# Mutating a helical minibinder against a phage tail assembly chaperone

The starting design was a 66-residue minibinder that laid two helices against a mostly helical surface of its target, a phage tail assembly chaperone from Alcaligenaceae.

Target sequence, possibly a single domain: MSKAIFKLQPSPTFTVPVEIPRHGEEPAKIKVTFKHKSRAELAEFTERAGQSNAEQDVALMREMIAGWEGPDMEFCDEAIQLLIQNYQGAVPALVQAYVAELMQARRKN

Starting binder: MSEEELEEIELVFQLFELQEKFLFREFRRSGGSGSAEELYRKLLREELRMMEEFLEEFLEELREEQ

Co-folded model of the target and the binder:
């Protein structure tokens, strides 16, 4: 019971499985820990991300993601860059997973 | 429709626009790659499923407000 504390601020992260597409192979399944954003923070983030270019992808991923499990490197800018460079579908798959979780949370609330 | 409801709907559409931005950017970059086409279709089908789910919820809410 003492571990079930009602927090007035939501948990700062949530973790979901994400499939990263690979050419000629089954998708790689990793666990991604995303950062919680309030409605106002999300609206501001989506507006900025909508106007961004590819050179900002690493920074945008760091704004969305706190960490991961499964890749052979620790979560860091270099590892994110390698993921994006080597797996063309990584960014859209990560964004879609984030949006899917946000849509799920909206429905249950 | 309340101001808060309008803001929520706008946010949902912004999220879908963000998804489409990254999908189209990847499609353009791939220039006809077979793996990129398969990725594009898979992610597009999932986006369409989410949009349909949202529309069903939205229409249900409108009916309840009448």
């Amino acid at each position: 019971m003492s571990k079930a504390i009602f927090k007035l601020q939501p948990s700062p992260t949530f973790t979901v499985p994400v499939e990263i597409p690979r050419h000629g192979e089954e998708p790689a399944k990793i666990k991604v820990t995303f950062k919680h954003k309030s409605r106002a923070e999300l609206a501001e983030f989506t507006e900025r991300a909508g106007q961004s270019n590819a050179e900002q992808d690493v920074a945008l991923m760091r704004e969305m993601i706190a960490g991961w499990e499964g890749p052979d490197m620790e979560f860091c800018d270099e590892a994110i860059q390698l993921l994006i460079q080597n797996y063309q579908g990584a960014v859209p798959a990560l964004v879609q997973a984030y949006v899917a979780e946000l849509m799920q949370a909206r429905r249950k609330n | 429709m309340s101001e808060e409801e309008l803001e929520e709907i706008e946010l949902v559409f912004q999220l879908f626009e963000l998804q489409e931005k990254f999908l189209f950017r990847e499609f353009r970059r791939s220039g006809g790659s077979g793996s990129a086409e398969e990725l594009y279709r898979k992610l597009l089908r999932e986006e369409l499923r989410m949009m349909e789910e949202f529309l069903e919820e939205f229409l249900e809410e409108l009916r309840e407000e009448q």

The binder's first helix ran from Glu8, paired with target Arg106, through Leu11, Leu15, Leu18 and Phe22, to Glu26 beside target Gln88. Its second helix came back from target His23, past target Pro92 and Met103, to target Arg107.

All structures and binding outcomes here were computed, not measured. Each variant was made from the incumbent, the best binder up to that point, and compared with it.

## Variant 1

The Arg25→Tyr, Glu46→Gln variant lost predicted affinity. On the first helix, Arg25 had formed a salt bridge with target Asp57 and rested on target Ala54; neutral tyrosine only grazed them. Position 46 stayed marginal, so the missing charge pair was the likelier cause.

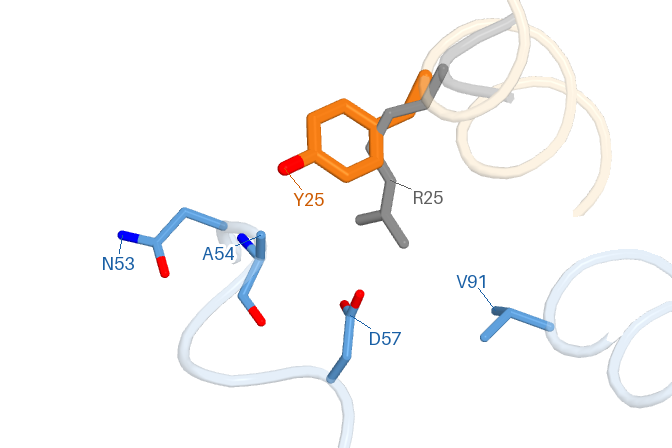
Arg25→Tyr near target Ala54 and Asp57, with the old side chain gray, the new one orange and target residues blue. Dashes in these pictures mark polar contacts in a single prediction; some don't hold up in repeat predictions, and the text doesn't count them.

## Variant 2

Following Leu18→Gly and Phe54→Lys, the complex showed severely impaired predicted binding, and the binder could not be placed reliably. Leu18 had covered target Thr46 and Ala49, and Phe54 target Met103 and Arg106. Stripping a hydrophobic side chain from each helix probably undermined docking, and glycine may also have destabilized the first helix.

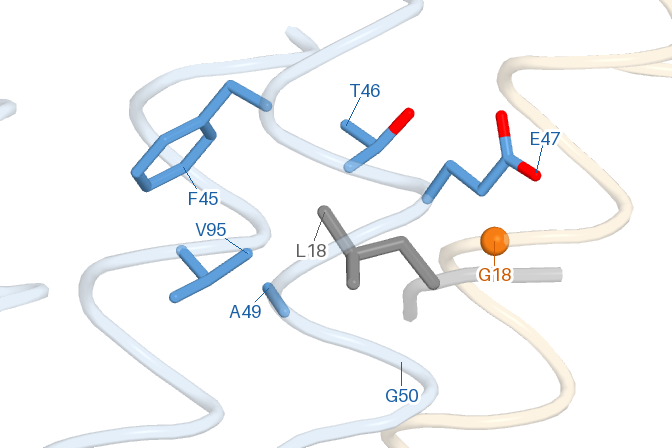
Leu18→Gly near target Thr46 and Ala49.

## Variant 3

With Ser35→Glu and Leu43→Phe on its second helix, the binder was a stronger predicted hit than the incumbent. Phe43 kept leucine's contacts with target Pro92 and Gln96 and added target Pro21 and Ala93. Glu35 lay against target His23, replacing a hydrogen bond. The ring plausibly filled a nonpolar patch better, though neither mutation was tested alone. Both were carried forward.

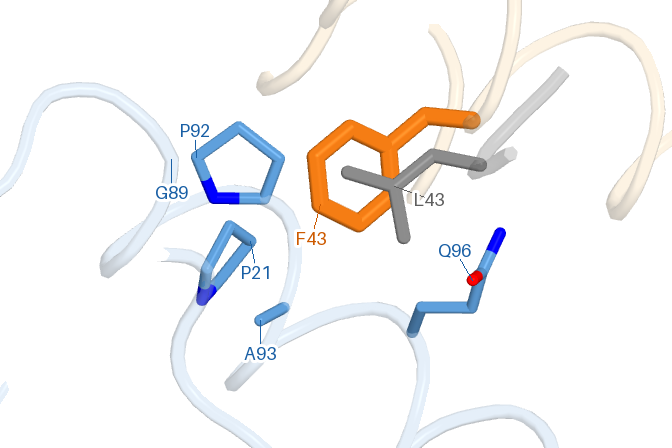
Leu43→Phe among target Pro21, Pro92, Ala93 and Gln96.

## Variant 4

The Val12→Phe variant gained predicted affinity. From the first helix, valine had reached target Met103 and Arg106; phenylalanine also reached target Leu102, presumably burying more hydrophobic surface. Phe12 joined the incumbent.

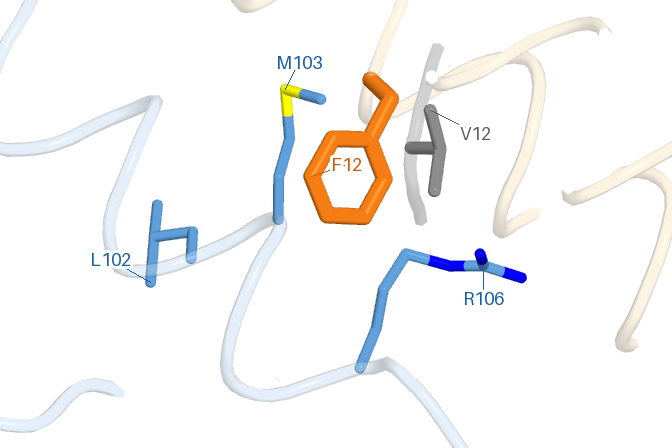
Val12→Phe beside target Leu102, Met103 and Arg106.

## Variant 5

Following Lys21→Tyr, modelled binding was impaired. Lysine had hydrogen-bonded to target Ser52 and the backbone of target Ala49 and Gly50. Tyrosine leaned on target Thr46, Ala49 and Gly50 without those bonds, suggesting that this helix end in the target suited a flexible, charged donor.

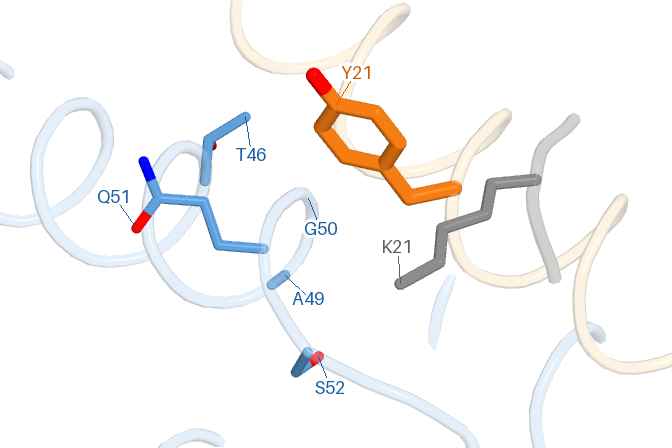
Lys21→Tyr near target Ala49, Gly50 and Ser52.

## Variant 6

The binder with Glu26→Ile and Ala36→Lys was a weaker predicted hit than the incumbent. Ile26 retained target Pro92 but lost target Gln88, which Lys36 now met from the second helix. Isoleucine's short, branched shape may have fitted poorly, but the lysine could also have been responsible.

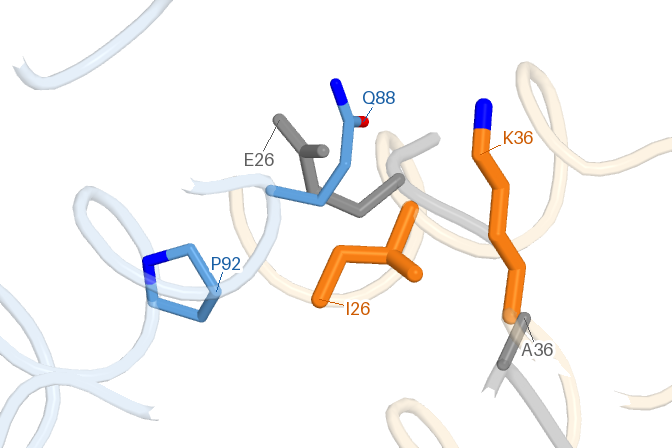
Glu26→Ile and Ala36→Lys beside target Gln88 and Pro92.

## Variant 7

The Leu11→Tyr variant lost computed affinity. Leucine had nestled against target Leu42 and Ala43. Tyrosine kept the former but traded the latter for target Arg39 and Arg106, while binder Phe12 lost target Leu102. The ring was probably too bulky here.

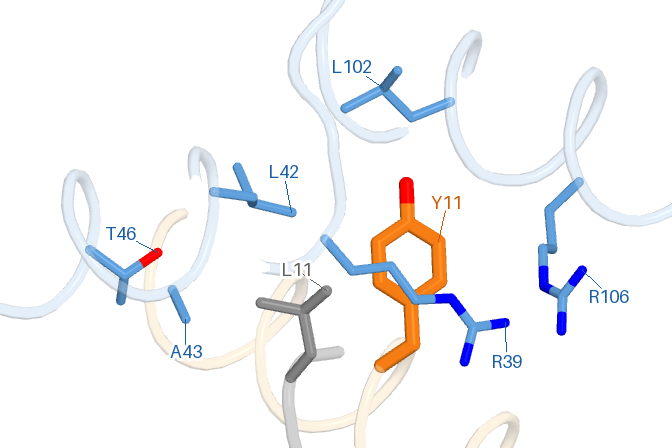
Leu11→Tyr among target Arg39, Leu42, Ala43 and Arg106.

## Variant 8

Following Glu8→Asp and Phe12→Gly, the complex showed poorer predicted binding. Aspartate preserved the salt bridge to target Arg106, whereas glycine gave up the ring's packing and scarcely reached target Met103. That pointed to position 12 as the likelier cause.

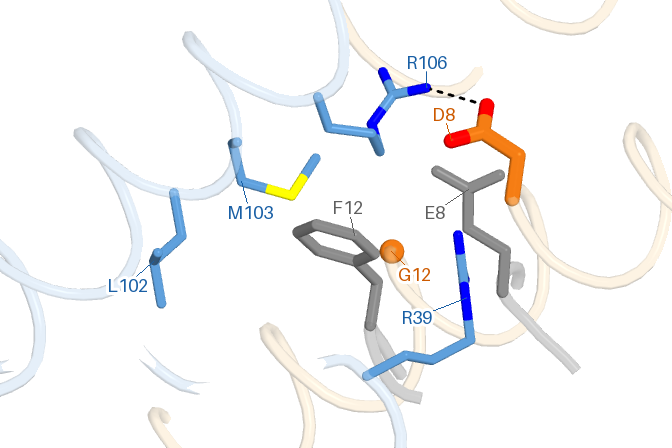
Glu8→Asp and Phe12→Gly near target Leu102, Met103 and Arg106.

## Variant 9

With Leu18→Phe and Glu47→Leu, the binder was a far weaker predicted hit. Phe18 added target Phe45, Val95 and Val99 to leucine's partners, but binder Phe12 lost target Leu102 and Arg106. The larger side chain may have shifted the first helix. Position 47 hardly met the target either way, although an indirect effect remained possible.

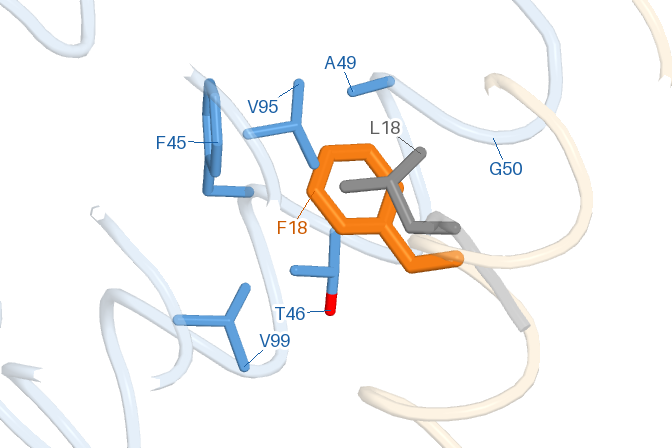
Leu18→Phe among target Phe45, Thr46, Ala49 and Val95.

## Variant 10

The Glu8→Asn, Phe22→Tyr variant lost a great deal of predicted affinity. Asn8 gave up the salt bridge to target Arg106. Tyr22 still sat on target Val91 and Val95, where burying a hydroxyl could be costly, but the two effects could not be separated.

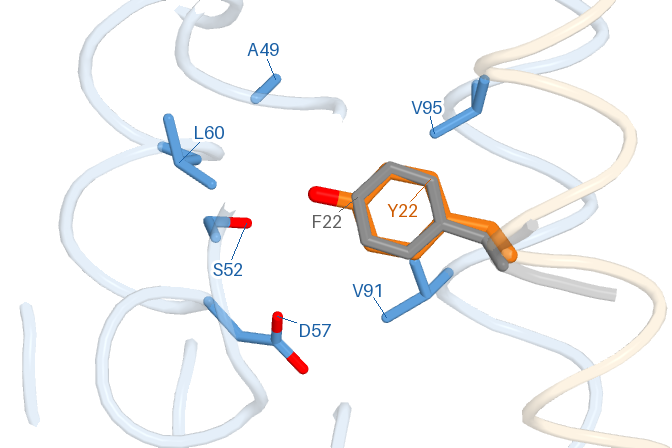
Phe22→Tyr near target Leu60, Val91 and Val95.

## Variant 11

Following Phe12→Ala, modelled binding weakened. Alanine held target Met103 but fell short of target Leu102 and Arg106. This single mutation supported the idea that the patch rewarded a large hydrophobic side chain.

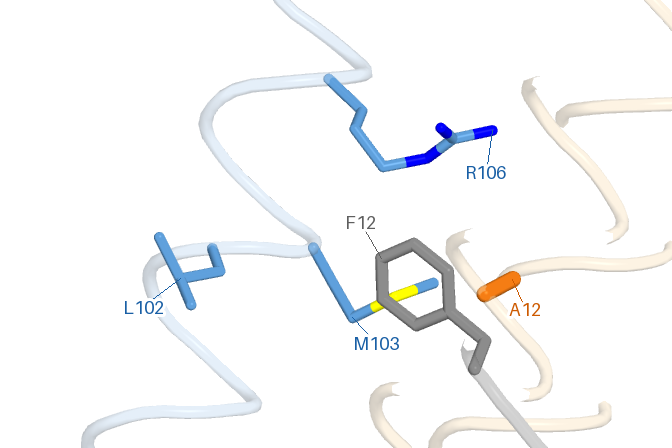
Phe12→Ala beside target Leu102, Met103 and Arg106.

## Variant 12

The binder with Leu15→Gln and Gln19→Asn was a far weaker predicted hit, with no dependable docking arrangement. Leu15 had lain among target Leu42, Thr46, Val99 and Leu102, and Gln19 against target Val95, Gln96 and Val99. A polar amide in that greasy center was probably unfavorable, and shortening residue 19 may have added to the loss.

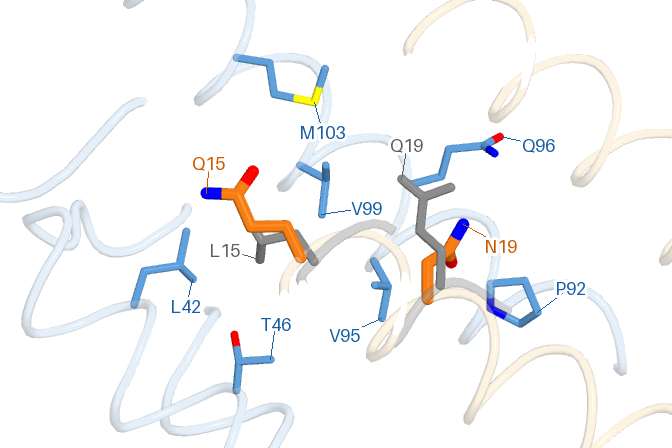
Leu15→Gln and Gln19→Asn near target Leu42, Val95 and Val99.

## Variant 13

The Lys21→Phe, Glu61→Lys variant lost predicted affinity. Phe21 still touched target Gly50 but could not supply lysine's hydrogen bonds. Late in the second helix, the charge reversal removed a salt bridge to target Arg106. Either loss could have mattered.

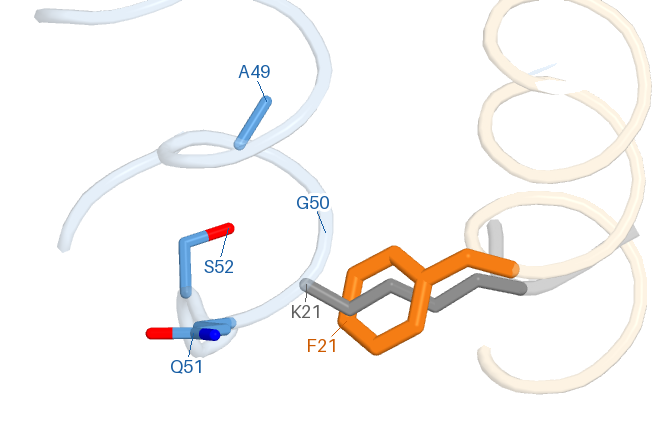
Lys21→Phe near target Gly50 and Ser52.

## Variant 14

Following Glu8→Tyr and Gln14→Arg, the complex showed improved predicted binding. Tyr8 exchanged a salt bridge with target Arg106 for packing against both that residue and target Arg39, while position 14 still only brushed target Thr46. Aromatic rings sit well against arginines, a plausible explanation, though neither mutation was isolated. Both entered the incumbent.

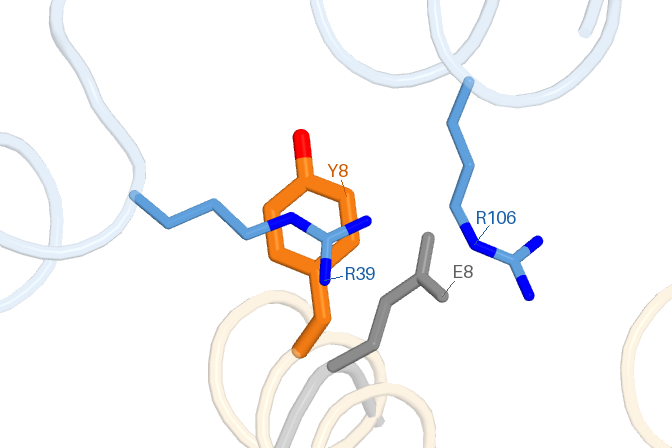
Glu8→Tyr beside target Arg39 and Arg106.

## Variant 15

With Phe22→Tyr and Glu61→Asp, the binder was a much weaker predicted hit than the incumbent. Tyr22 again stayed on target Val91 and Val95, and the shorter Asp61 lost the salt bridge to target Arg106. Two large losses sharing Tyr22 cast suspicion on its hydroxyl, although each involved a second mutation.

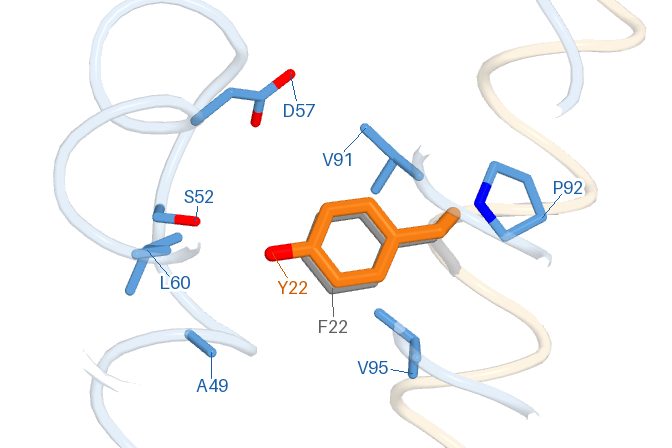
Phe22→Tyr near target Val91, Pro92 and Val95.

## Variant 16

The Leu11→Tyr variant of the newer incumbent lost predicted affinity heavily. Tyrosine kept target Leu42 but left target Ala43 and Thr46 for target Arg39, which binder Tyr8 no longer touched. Competition between the neighboring tyrosines might explain the steeper loss this time.

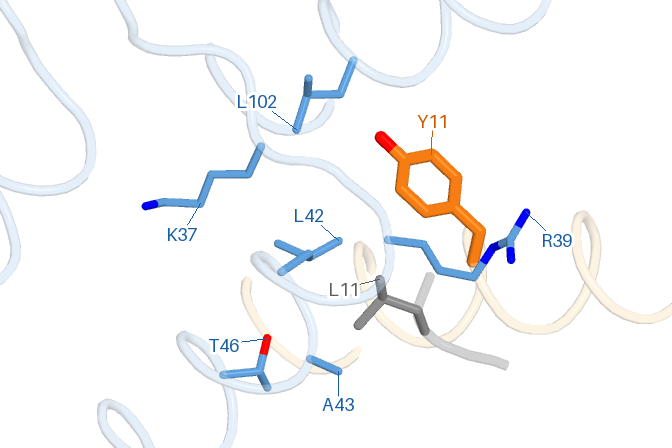
Leu11→Tyr among target Arg39, Leu42, Ala43 and Thr46.

## Variant 17

Following Leu23→Ile, computed binding was essentially unchanged. Both isomers merely skimmed target Pro92 from the first helix, so branching apparently mattered little there. The incumbent kept leucine.

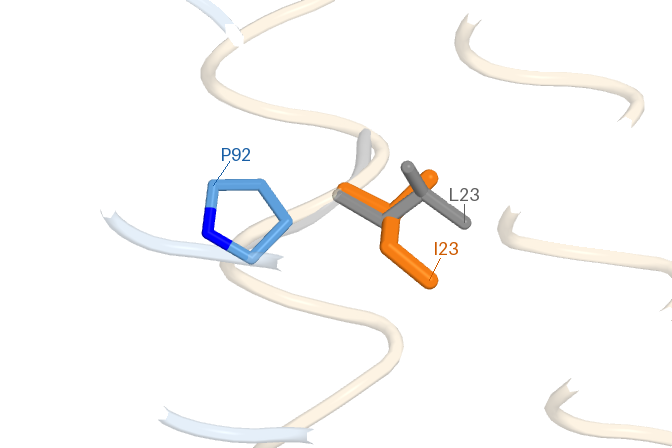
Leu23→Ile beside target Pro92.

## Variant 18

The binder with Glu26→Met was a stronger predicted hit and became the incumbent. Methionine met target Gln88 and Pro92 just as glutamate had, so its partners alone did not explain the gain. An uncharged, flexible chain may have been cheaper to bury against proline. Nearby, binder Phe22 gained target Leu60, and binder Arg25 hydrogen-bonded to the backbone of target Ser52.

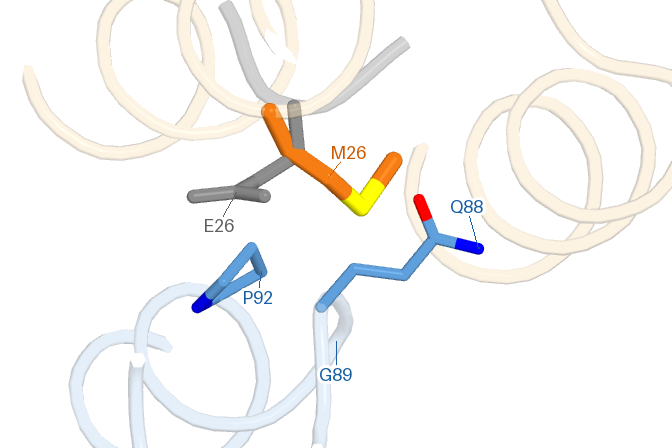
Glu26→Met beside target Gln88, Gly89 and Pro92.

## Variant 19

The Gln19→Phe variant lost predicted affinity. Glutamine had rested on target Val99; the ring instead met target Pro92, Val95 and Gln96. Binder Leu15 lost target Val99, and binder Phe43 its backbone hydrogen bond to target Gln96, suggesting that the bulk disturbed its neighbors.

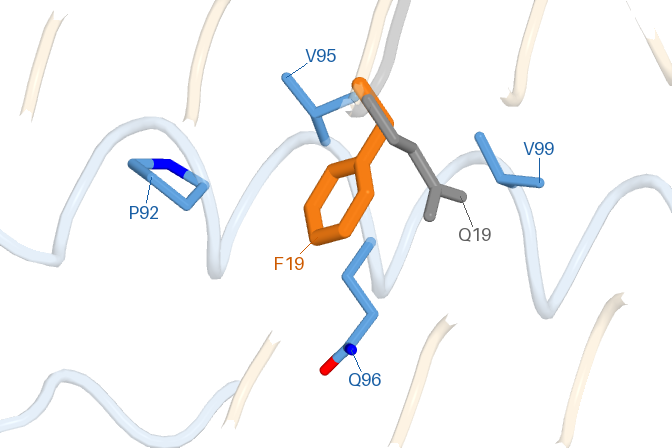
Gln19→Phe among target Pro92, Val95, Gln96 and Val99.

## The final design

The best design was variant 18, carrying Glu8→Tyr, Val12→Phe, Gln14→Arg, Glu26→Met, Ser35→Glu and Leu43→Phe. It was predicted to bind far better than the start, with a confidently modelled interface.

Final binder: MSEEELEYIELFFRLFELQEKFLFRMFRRSGGSGEAEELYRKFLREELRMMEEFLEEFLEELREEQ

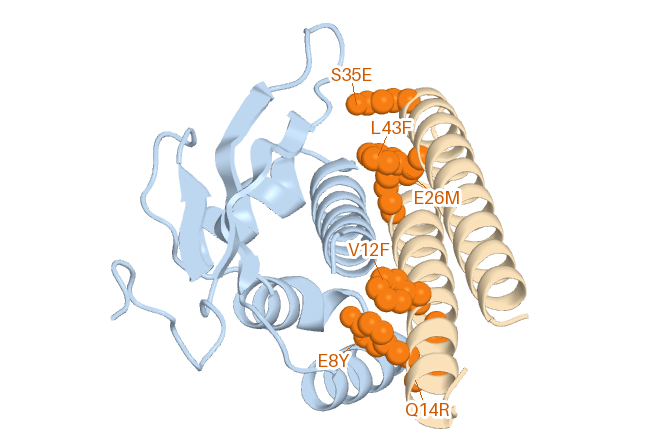
The final complex, with the target pale blue, the binder pale orange and side chains that differ from the start as orange spheres.

## What this target wants from a binder

The predictions favored a hydrophobic first-helix face of closely matched size: leucines at binder positions 11, 15 and 18 along target Leu42, Thr46 and Ala49, and phenylalanine at 22 against target Val91 and Val95. Extra bulk paid most clearly at binder position 12, where phenylalanine spanned target Leu102, Met103 and Arg106. Methionine suited position 26 beside target Pro92. Binder Tyr8, against arginines, and Phe43, against prolines, were favored too, though each arrived with a companion mutation.

Around that core, the favored designs kept binder Arg25 opposite target Asp57 and second-helix glutamates opposite target Arg106 and Arg107. Lysine fared better than aromatics at binder position 21, although its hydrogen bonds were absent from the final model.

The predictions argued against tyrosine at binder position 11, phenylalanine at 19 and tiny residues at 12. Less certainly, because the mutations came in pairs, they also disfavored a polar residue at 15, glycine or phenylalanine at 18, a hydroxyl on the ring at 22 and lysine at 54.